# Mutating a Nanobody Against an HMA Domain: A Worked Example

The target is an HMA domain-containing protein from *Paracholeplasma*.

Target sequence: MFLSIYRIKGIHCGSCISRIEKKALSLGAYKASFDIKEMILKVYYEEVIDNQLFVEEVKSMNYQIDFLASYDEDEIT

Starting nanobody (VHH), numbered sequentially along the chain, as is the target: QVQLQESGGGLVQAGGSLRLSCAASGYTSSSYSYGWYRQAPGKEREFVAAISSRGRTQYADSVKGRFTISRDNAKNTVYLQMNSLKPEDTAVYYCAAMRLPGGFTVYWGQGTQVTVSS

A model of the two together, with the target as the first chain:
Amino acid sequence: MFLSIYRIKGIHCGSCISRIEKKALSLGAYKASFDIKEMILKVYYEEVIDNQLFVEEVKSMNYQIDFLASYDEDEIT
Amino acid sequence: QVQLQESGGGLVQAGGSLRLSCAASGYTSSSYSYGWYRQAPGKEREFVAAISSRGRTQYADSVKGRFTISRDNAKNTVYLQMNSLKPEDTAVYYCAAMRLPGGFTVYWGQGTQVTVSS
């Protein structure tokens, strides 16, 4: 089980957040959540997802996105 | 707050090696993870390598087998050993310190220039 952290700029609305979260789920994540104050997207998955593909998909939606880090479940707590 | 200072950049011939250092100061702890990112002129910043608080490492595909990230918790310093350098590795390299508990927080360094000539 892993957590990937991204910083995304240019998100200001709930429908934008929902679309990005749904994109993460479509690529194999089982949970995604966004912290609008910090502009941080947390994506949870059991098996490695294609981080490059996810980043490219979000960029195609006209957002700037940085992959920052990935963590094991034990590192989350 | 955390302050980061990168060092070790410079000019090197293709095939050569450099070792970058990132010294962290301020309110740091062993629970921080660190990463290296790079930005070439006219390009977006891209991920290079990261090391977790437990020592787990991750690398961009373009640098696997050539770059090694490591950390020295006693010195609050993270390193990037860069071997078999190519002109495409030319960029400003930034260090980041990241803290997950209590909400995700990231601190950035000022960057150090790496130039690889053919």

Every structure and every binding effect described here was computed, not measured, and any of them could be wrong.

## V106Y

The first mutation replaced V106, in the binder's CDR3, with tyrosine. The valine made only marginal contact with the target's R7, a strand residue. The mutant was expected to bind about as well as the running best, which remained the starting design. Y106 was modelled with a hydrogen bond to R7 and packing against R7 and I40. A larger, polar aromatic side chain can plausibly make these contacts, but they do not explain why the prediction failed to improve.

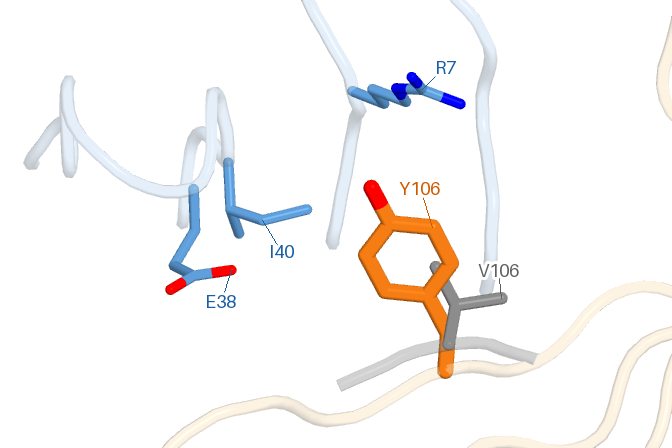
V106Y in close-up, with the old side chain in gray, the new one in orange, and target residues R7, E38 and I40 in blue. Here and below, any dashes link polar atoms that lie close in one sampled model; a bond that most other predictions lack is treated as absent in the text.

## Q58E and M98F

This mutant carried two mutations. In CDR2, Q58 hydrogen-bonded to the backbone of the target's S70 and packed on S70; in CDR3, M98 packed on L68 and A69. Computed binding was essentially unchanged, so neither mutation was carried forward. E58 turned to N51, with a hydrogen bond and packing there, and also packed on F67. F98 kept both of M98's contacts, as one greasy side chain replacing another might. Elsewhere, the binder's E44 lost its salt bridge with K59, so gains and losses may have offset each other.

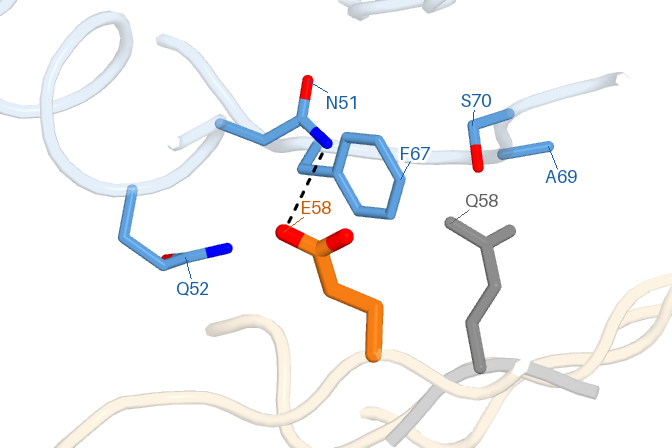
Q58E, shown with target residues N51, Q52, F67, A69 and S70.

## L100V

L100, in CDR3, packed on the target's L3, Y71 and I76, a small greasy cluster. Mutating it to valine trimmed the side chain while keeping it hydrophobic. In silico, the mutant neither outperformed nor underperformed the running best, which stayed as it was. V100 packed only on Y71, probably because it is smaller. Contact with Y71 may be the part that matters most here, though one neutral result cannot settle that.

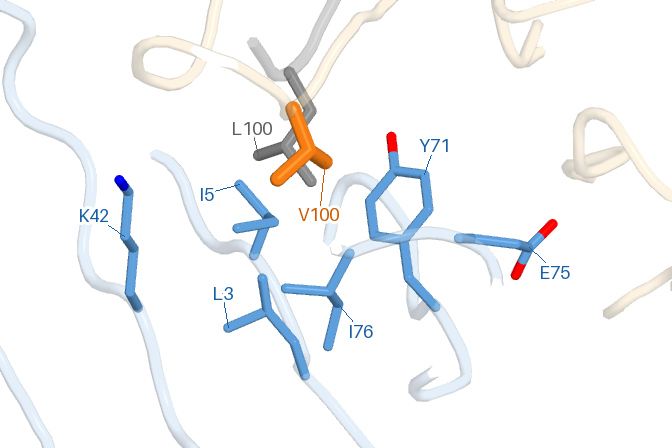
L100V, shown with target residues L3, I5, K42, Y71, E75 and I76.

## R56N

R56, in CDR2, faced an acidic part of the target. It formed salt bridges with D72 and E75, packed on D72, and hydrogen-bonded to the backbone of S70. Asparagine is polar but shorter and uncharged. The mutant was predicted to bind much like the running best, and the arginine was kept. N56 only grazed D72. Losing two salt bridges would be expected to cost something, and the contacts do not explain why no cost was predicted.

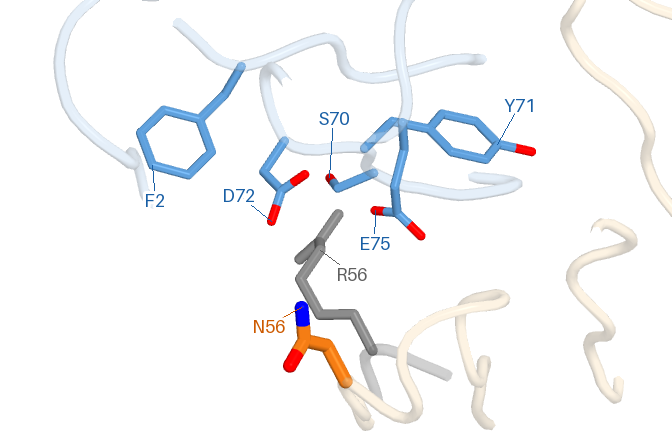
R56N, shown with target residues F2, S70, Y71, D72 and E75.

## S52N

S52, also in CDR2, hydrogen-bonded to the target's E75. The mutation to asparagine kept the side chain polar and made it larger. No clear change in binding was computed, and the running best stood. N52 hydrogen-bonded to D72 and to the backbone of S70, and packed on E75. Meanwhile, S33 lost its hydrogen bond to Y71, E44 its salt bridge with K59, and R56 its hydrogen bond to the backbone of S70. The new polar contacts may simply have replaced old ones.

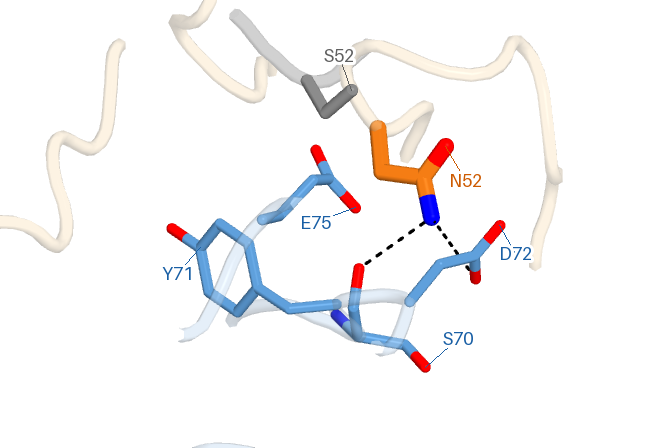
S52N, shown with target residues S70, Y71, D72 and E75.

## R56S and F104L

Two mutations were made together. R56 had the salt bridges with D72 and E75 described above, while F104, in CDR3, packed on the target's I5, I40, L68 and Y71. The double mutant was expected to be a weaker binder and was set aside. Neither new side chain could be placed reliably, so its contacts cannot be read. The loss of a positive charge and of an aromatic ring are both plausible causes, but this mutant cannot separate them.

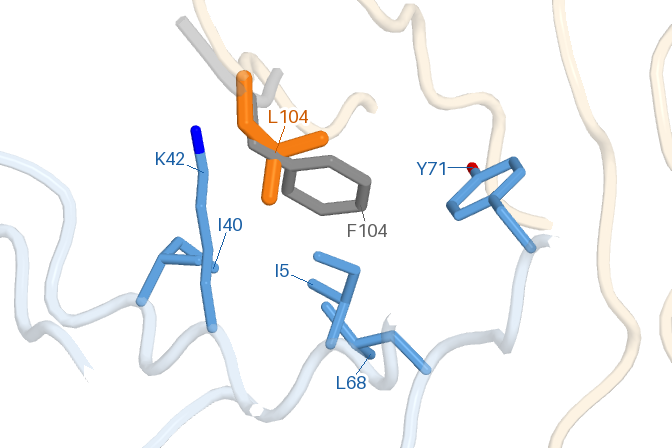
F104L, shown with target residues I5, I40, K42, L68 and Y71.

## R54S

R54, in CDR2, packed on the target's D74 and hydrogen-bonded to its backbone. Serine removed both the length and the charge. Predicted binding held level, and the running best was retained. S54 hydrogen-bonded to E75 and packed on it, while R56 lost its hydrogen bond to the backbone of S70 and Q58 its packing on S70. A small polar residue can evidently be accommodated in the model, perhaps because its new contact with E75 offsets those losses.

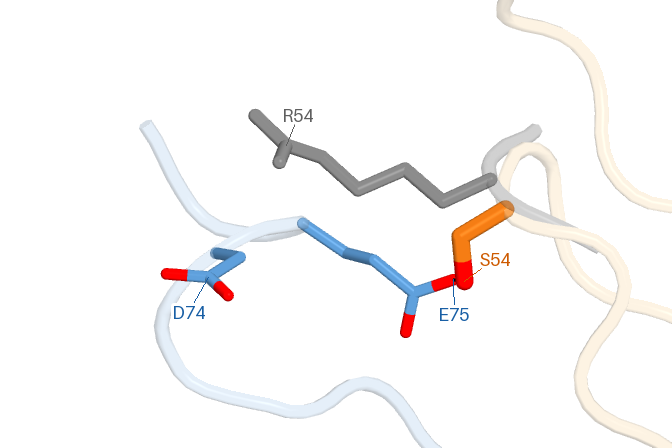
R54S, shown with target residues D74 and E75.

## R54S and R56K

Here the R54S mutation was paired with R56K. In the running best, R54 contacted D74, and R56 bridged D72 and E75. The double mutant was computed to be neither favorable nor unfavorable, so both arginines stayed. S54 hydrogen-bonded to E75, and K56 formed salt bridges with D72 and D74. Lysine keeps the positive charge, which probably helps it suit this acidic patch.

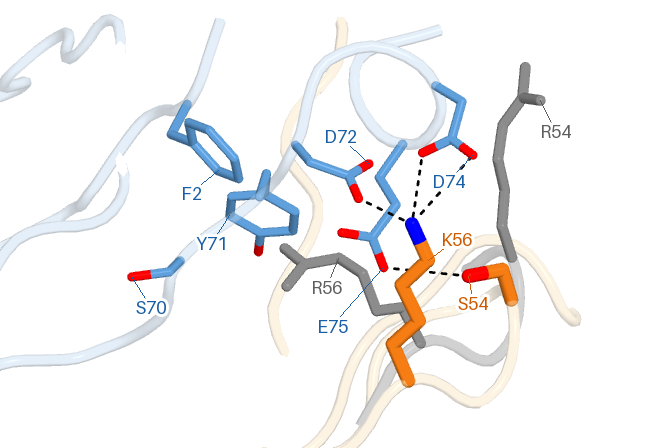
R54S and R56K, shown with target residues F2, S70, Y71, D72, D74 and E75.

## S52T

Position 52 was mutated again, this time to threonine, which keeps serine's hydroxyl and adds a methyl group. S52 still had its single hydrogen bond to E75. This mutant outperformed the running best in silico and replaced it. T52 kept the hydrogen bond to E75 and also packed on E75 and Y71. The extra methyl group likely supplies that added packing without giving up the polar contact.

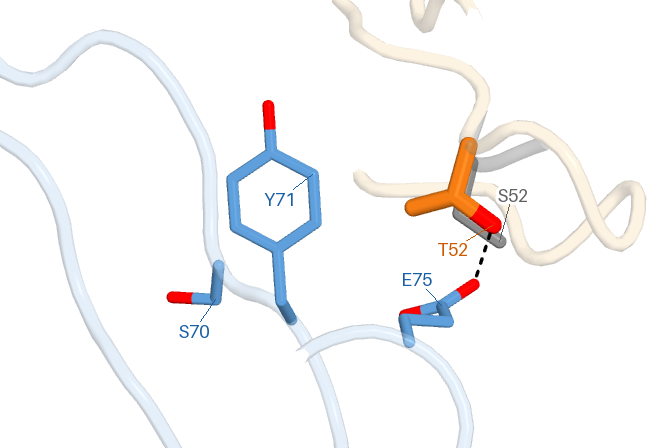
S52T, shown with target residues S70, Y71 and E75.

## S33D

With T52 in place, S33 in CDR1 was mutated to aspartate. The serine hydrogen-bonded to the target's Y71 and packed on it. The mutant was expected to be a stronger binder, so S33D was carried forward. D33 made the same two kinds of contact with Y71. Elsewhere, W108 gained packing on R7, while L100 lost its packing on I76. These modest shifts do not clearly explain the predicted gain.

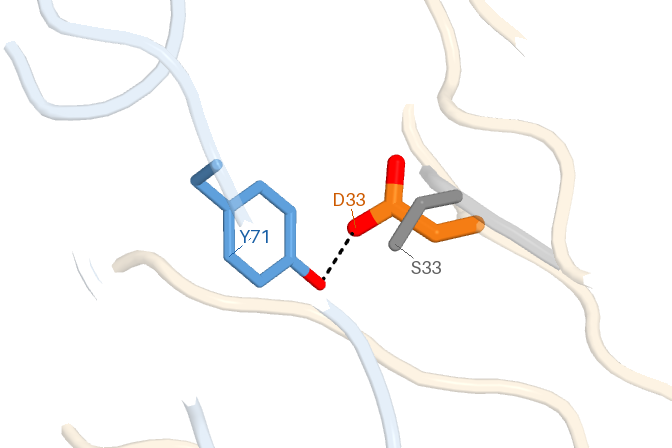
S33D, shown with target residue Y71.

## G103R and T105I

Two CDR3 residues, G103 and T105, had no steady contact with the target. They were mutated together, to arginine and isoleucine. The pair was computed to be favorable, and both mutations joined the running best. R103 formed a salt bridge with D35 and packed on D35 and E38, although it also sat near the like-charged K37. I105 only brushed E38. The new attraction between opposite charges is a plausible reason for the gain, but the mutations were not tested separately. Also new were a hydrogen bond from G102's backbone to K42 and packing of R56 on E75.

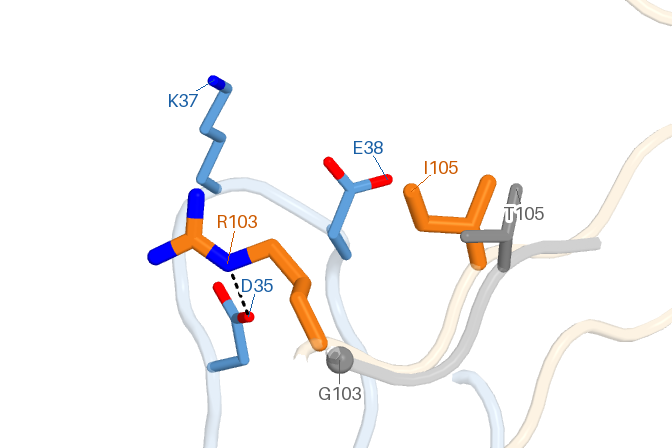
G103R and T105I, shown with target residues D35, K37 and E38.

## R56L

R56 now packed on both D72 and E75, while keeping its salt bridges with them and its hydrogen bond to the backbone of S70. Leucine is also a sizeable side chain, but it is greasy and uncharged. The mutant underperformed in silico, and the arginine was kept. L56 made only slight contact with D72 and E75, and F47 lost its packing on L68. A hydrophobic side chain cannot replace salt bridges to two acids, which probably accounts for the predicted loss.

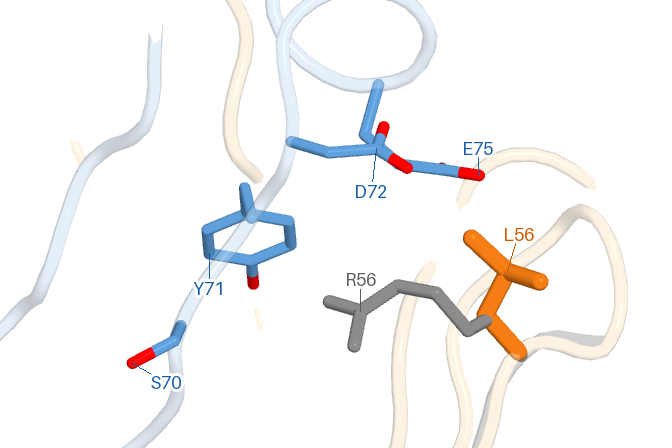
R56L, shown with target residues S70, Y71, D72 and E75.

## L100Y

In the running best, L100 packed only on Y71. Mutating it to tyrosine introduced a larger aromatic side chain with a hydroxyl group. The mutant was expected to be a far weaker binder and was dropped. Yet Y100 packed on L3, Y71 and I76, more target residues than the leucine touched. The contacts therefore do not explain the result; the added bulk may carry a cost that they do not show.

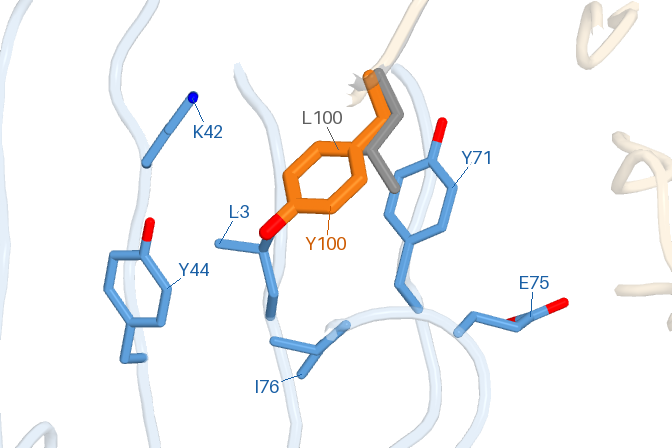
L100Y, shown with target residues L3, K42, Y44, Y71, E75 and I76.

## F104W

F104 packed on the target's I5, I40 and Y71. Tryptophan is also aromatic, but larger. Computed binding was much less favorable, and the phenylalanine stayed. W104 kept those contacts and added L3 and K42. At the same time, R56 lost its packing on D72, M98 its packing on A69, and G102 its backbone hydrogen bond to K42. The larger ring may fit only by disturbing its neighbors.

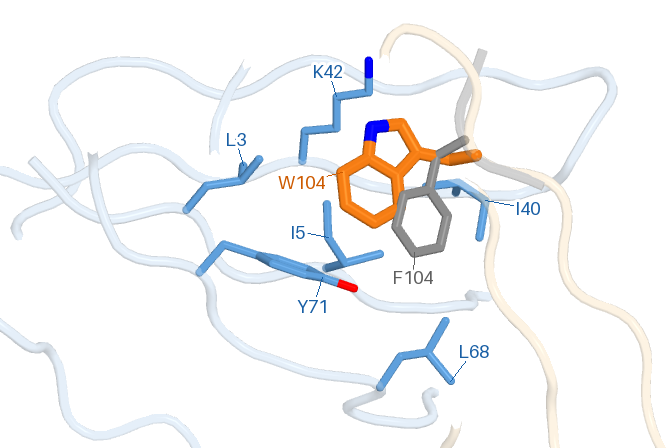
F104W, shown with target residues L3, I5, I40, K42, L68 and Y71.

## R56F and Q58I

This CDR2 double mutant put hydrophobic residues at two positions. R56 had its salt bridges with D72 and E75; Q58 packed on F67 and hydrogen-bonded to the backbone of S70. The pair underperformed the running best by a wide margin in silico and was rejected. Neither new side chain had a dependable predicted position. Losing polar and charged groups beside acidic residues is a likely factor, but the two mutations cannot be judged separately.

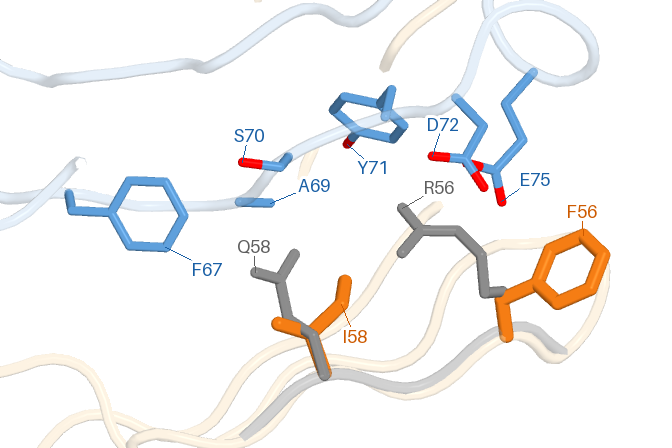
R56F and Q58I, laid onto the earlier design's pose, with target residues F67, A69, S70, Y71, D72 and E75.

## R56S and R103Y

Both mutations replaced an arginine: R56, with its salt bridges to D72 and E75, and R103, with its salt bridge to D35. The mutant was predicted to bind far more weakly, so both arginines remained. S56 kept a hydrogen bond to E75, while Y103 made only a glancing contact with D35. Together the mutations removed two positive charges facing target acids, a plausible cause of the loss, though their shares are unknown.

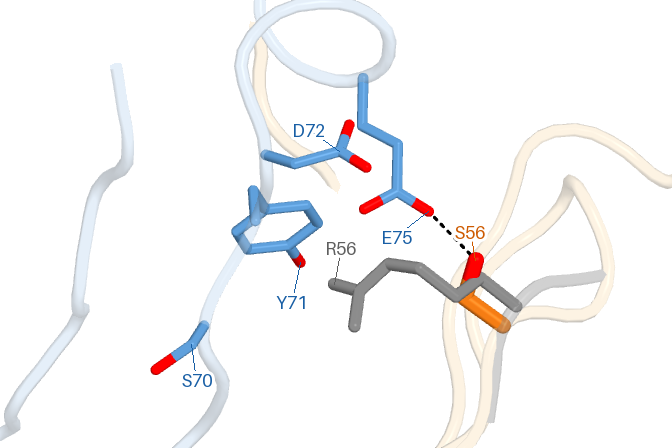
R56S, shown with target residues S70, Y71, D72 and E75.

## D33E

The last mutation lengthened D33 to glutamate, keeping its negative charge. D33 hydrogen-bonded to Y71 and packed on it. The mutant was expected to be a much weaker binder, and the aspartate was retained. E33 still packed on Y71 but lost the hydrogen bond, and F47 lost its packing on L68. Since the charge was unchanged, the longer side chain probably fits less well here.

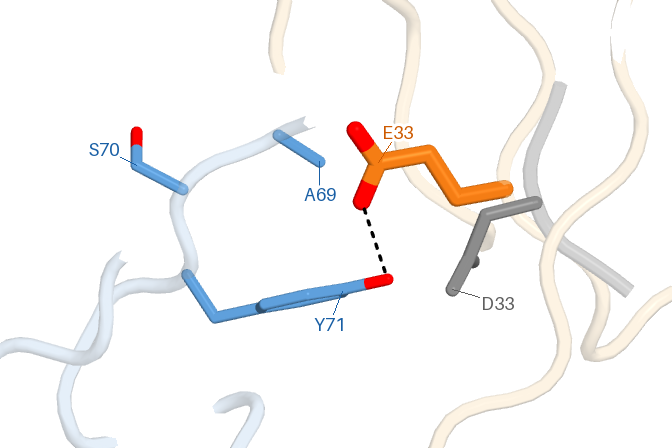
D33E, shown with target residues A69, S70 and Y71.

## The final design

The overall best design carries S33D, S52T, G103R and T105I, and is predicted to be a far stronger binder than the starting nanobody: QVQLQESGGGLVQAGGSLRLSCAASGYTSSSYDYGWYRQAPGKEREFVAAITSRGRTQYADSVKGRFTISRDNAKNTVYLQMNSLKPEDTAVYYCAAMRLPGRFIVYWGQGTQVTVSS

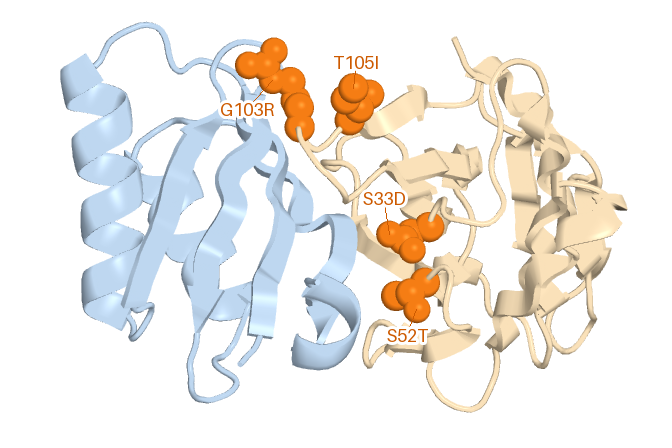
The whole final complex, with the target in pale blue, the binder in pale orange, and the side chains that differ from the start as orange spheres.

## What this target wants from a binder

The predictions favor a binder that matches the target's acidic patch with positive charge and its greasy surface with well-sized hydrophobic groups. At position 56, facing D72 and E75, arginine is the safest choice. Lysine and asparagine were tolerated in the starting design, but leucine was unfavorable later. Position 54 accepted serine as well as arginine.

Around Y71, small differences mattered. Position 52 favored threonine, which combines a hydroxyl with a little greasy surface, over serine or asparagine. Position 33 favored the short, acidic aspartate over both serine and the longer glutamate.

In CDR3, position 100 suits a modest aliphatic side chain: valine matched leucine early on, whereas tyrosine was strongly disfavored later. Position 104 suits phenylalanine; tryptophan appeared too large, and leucine was tried only alongside another mutation. R103, opposite D35, looks useful, but it arrived with I105, so the credit remains shared.

The predictions advise against placing greasy residues beside the acids or enlarging side chains that already fit. They also caution against counting contacts: L100Y and F104W both touched more target residues, yet both were predicted to bind far worse.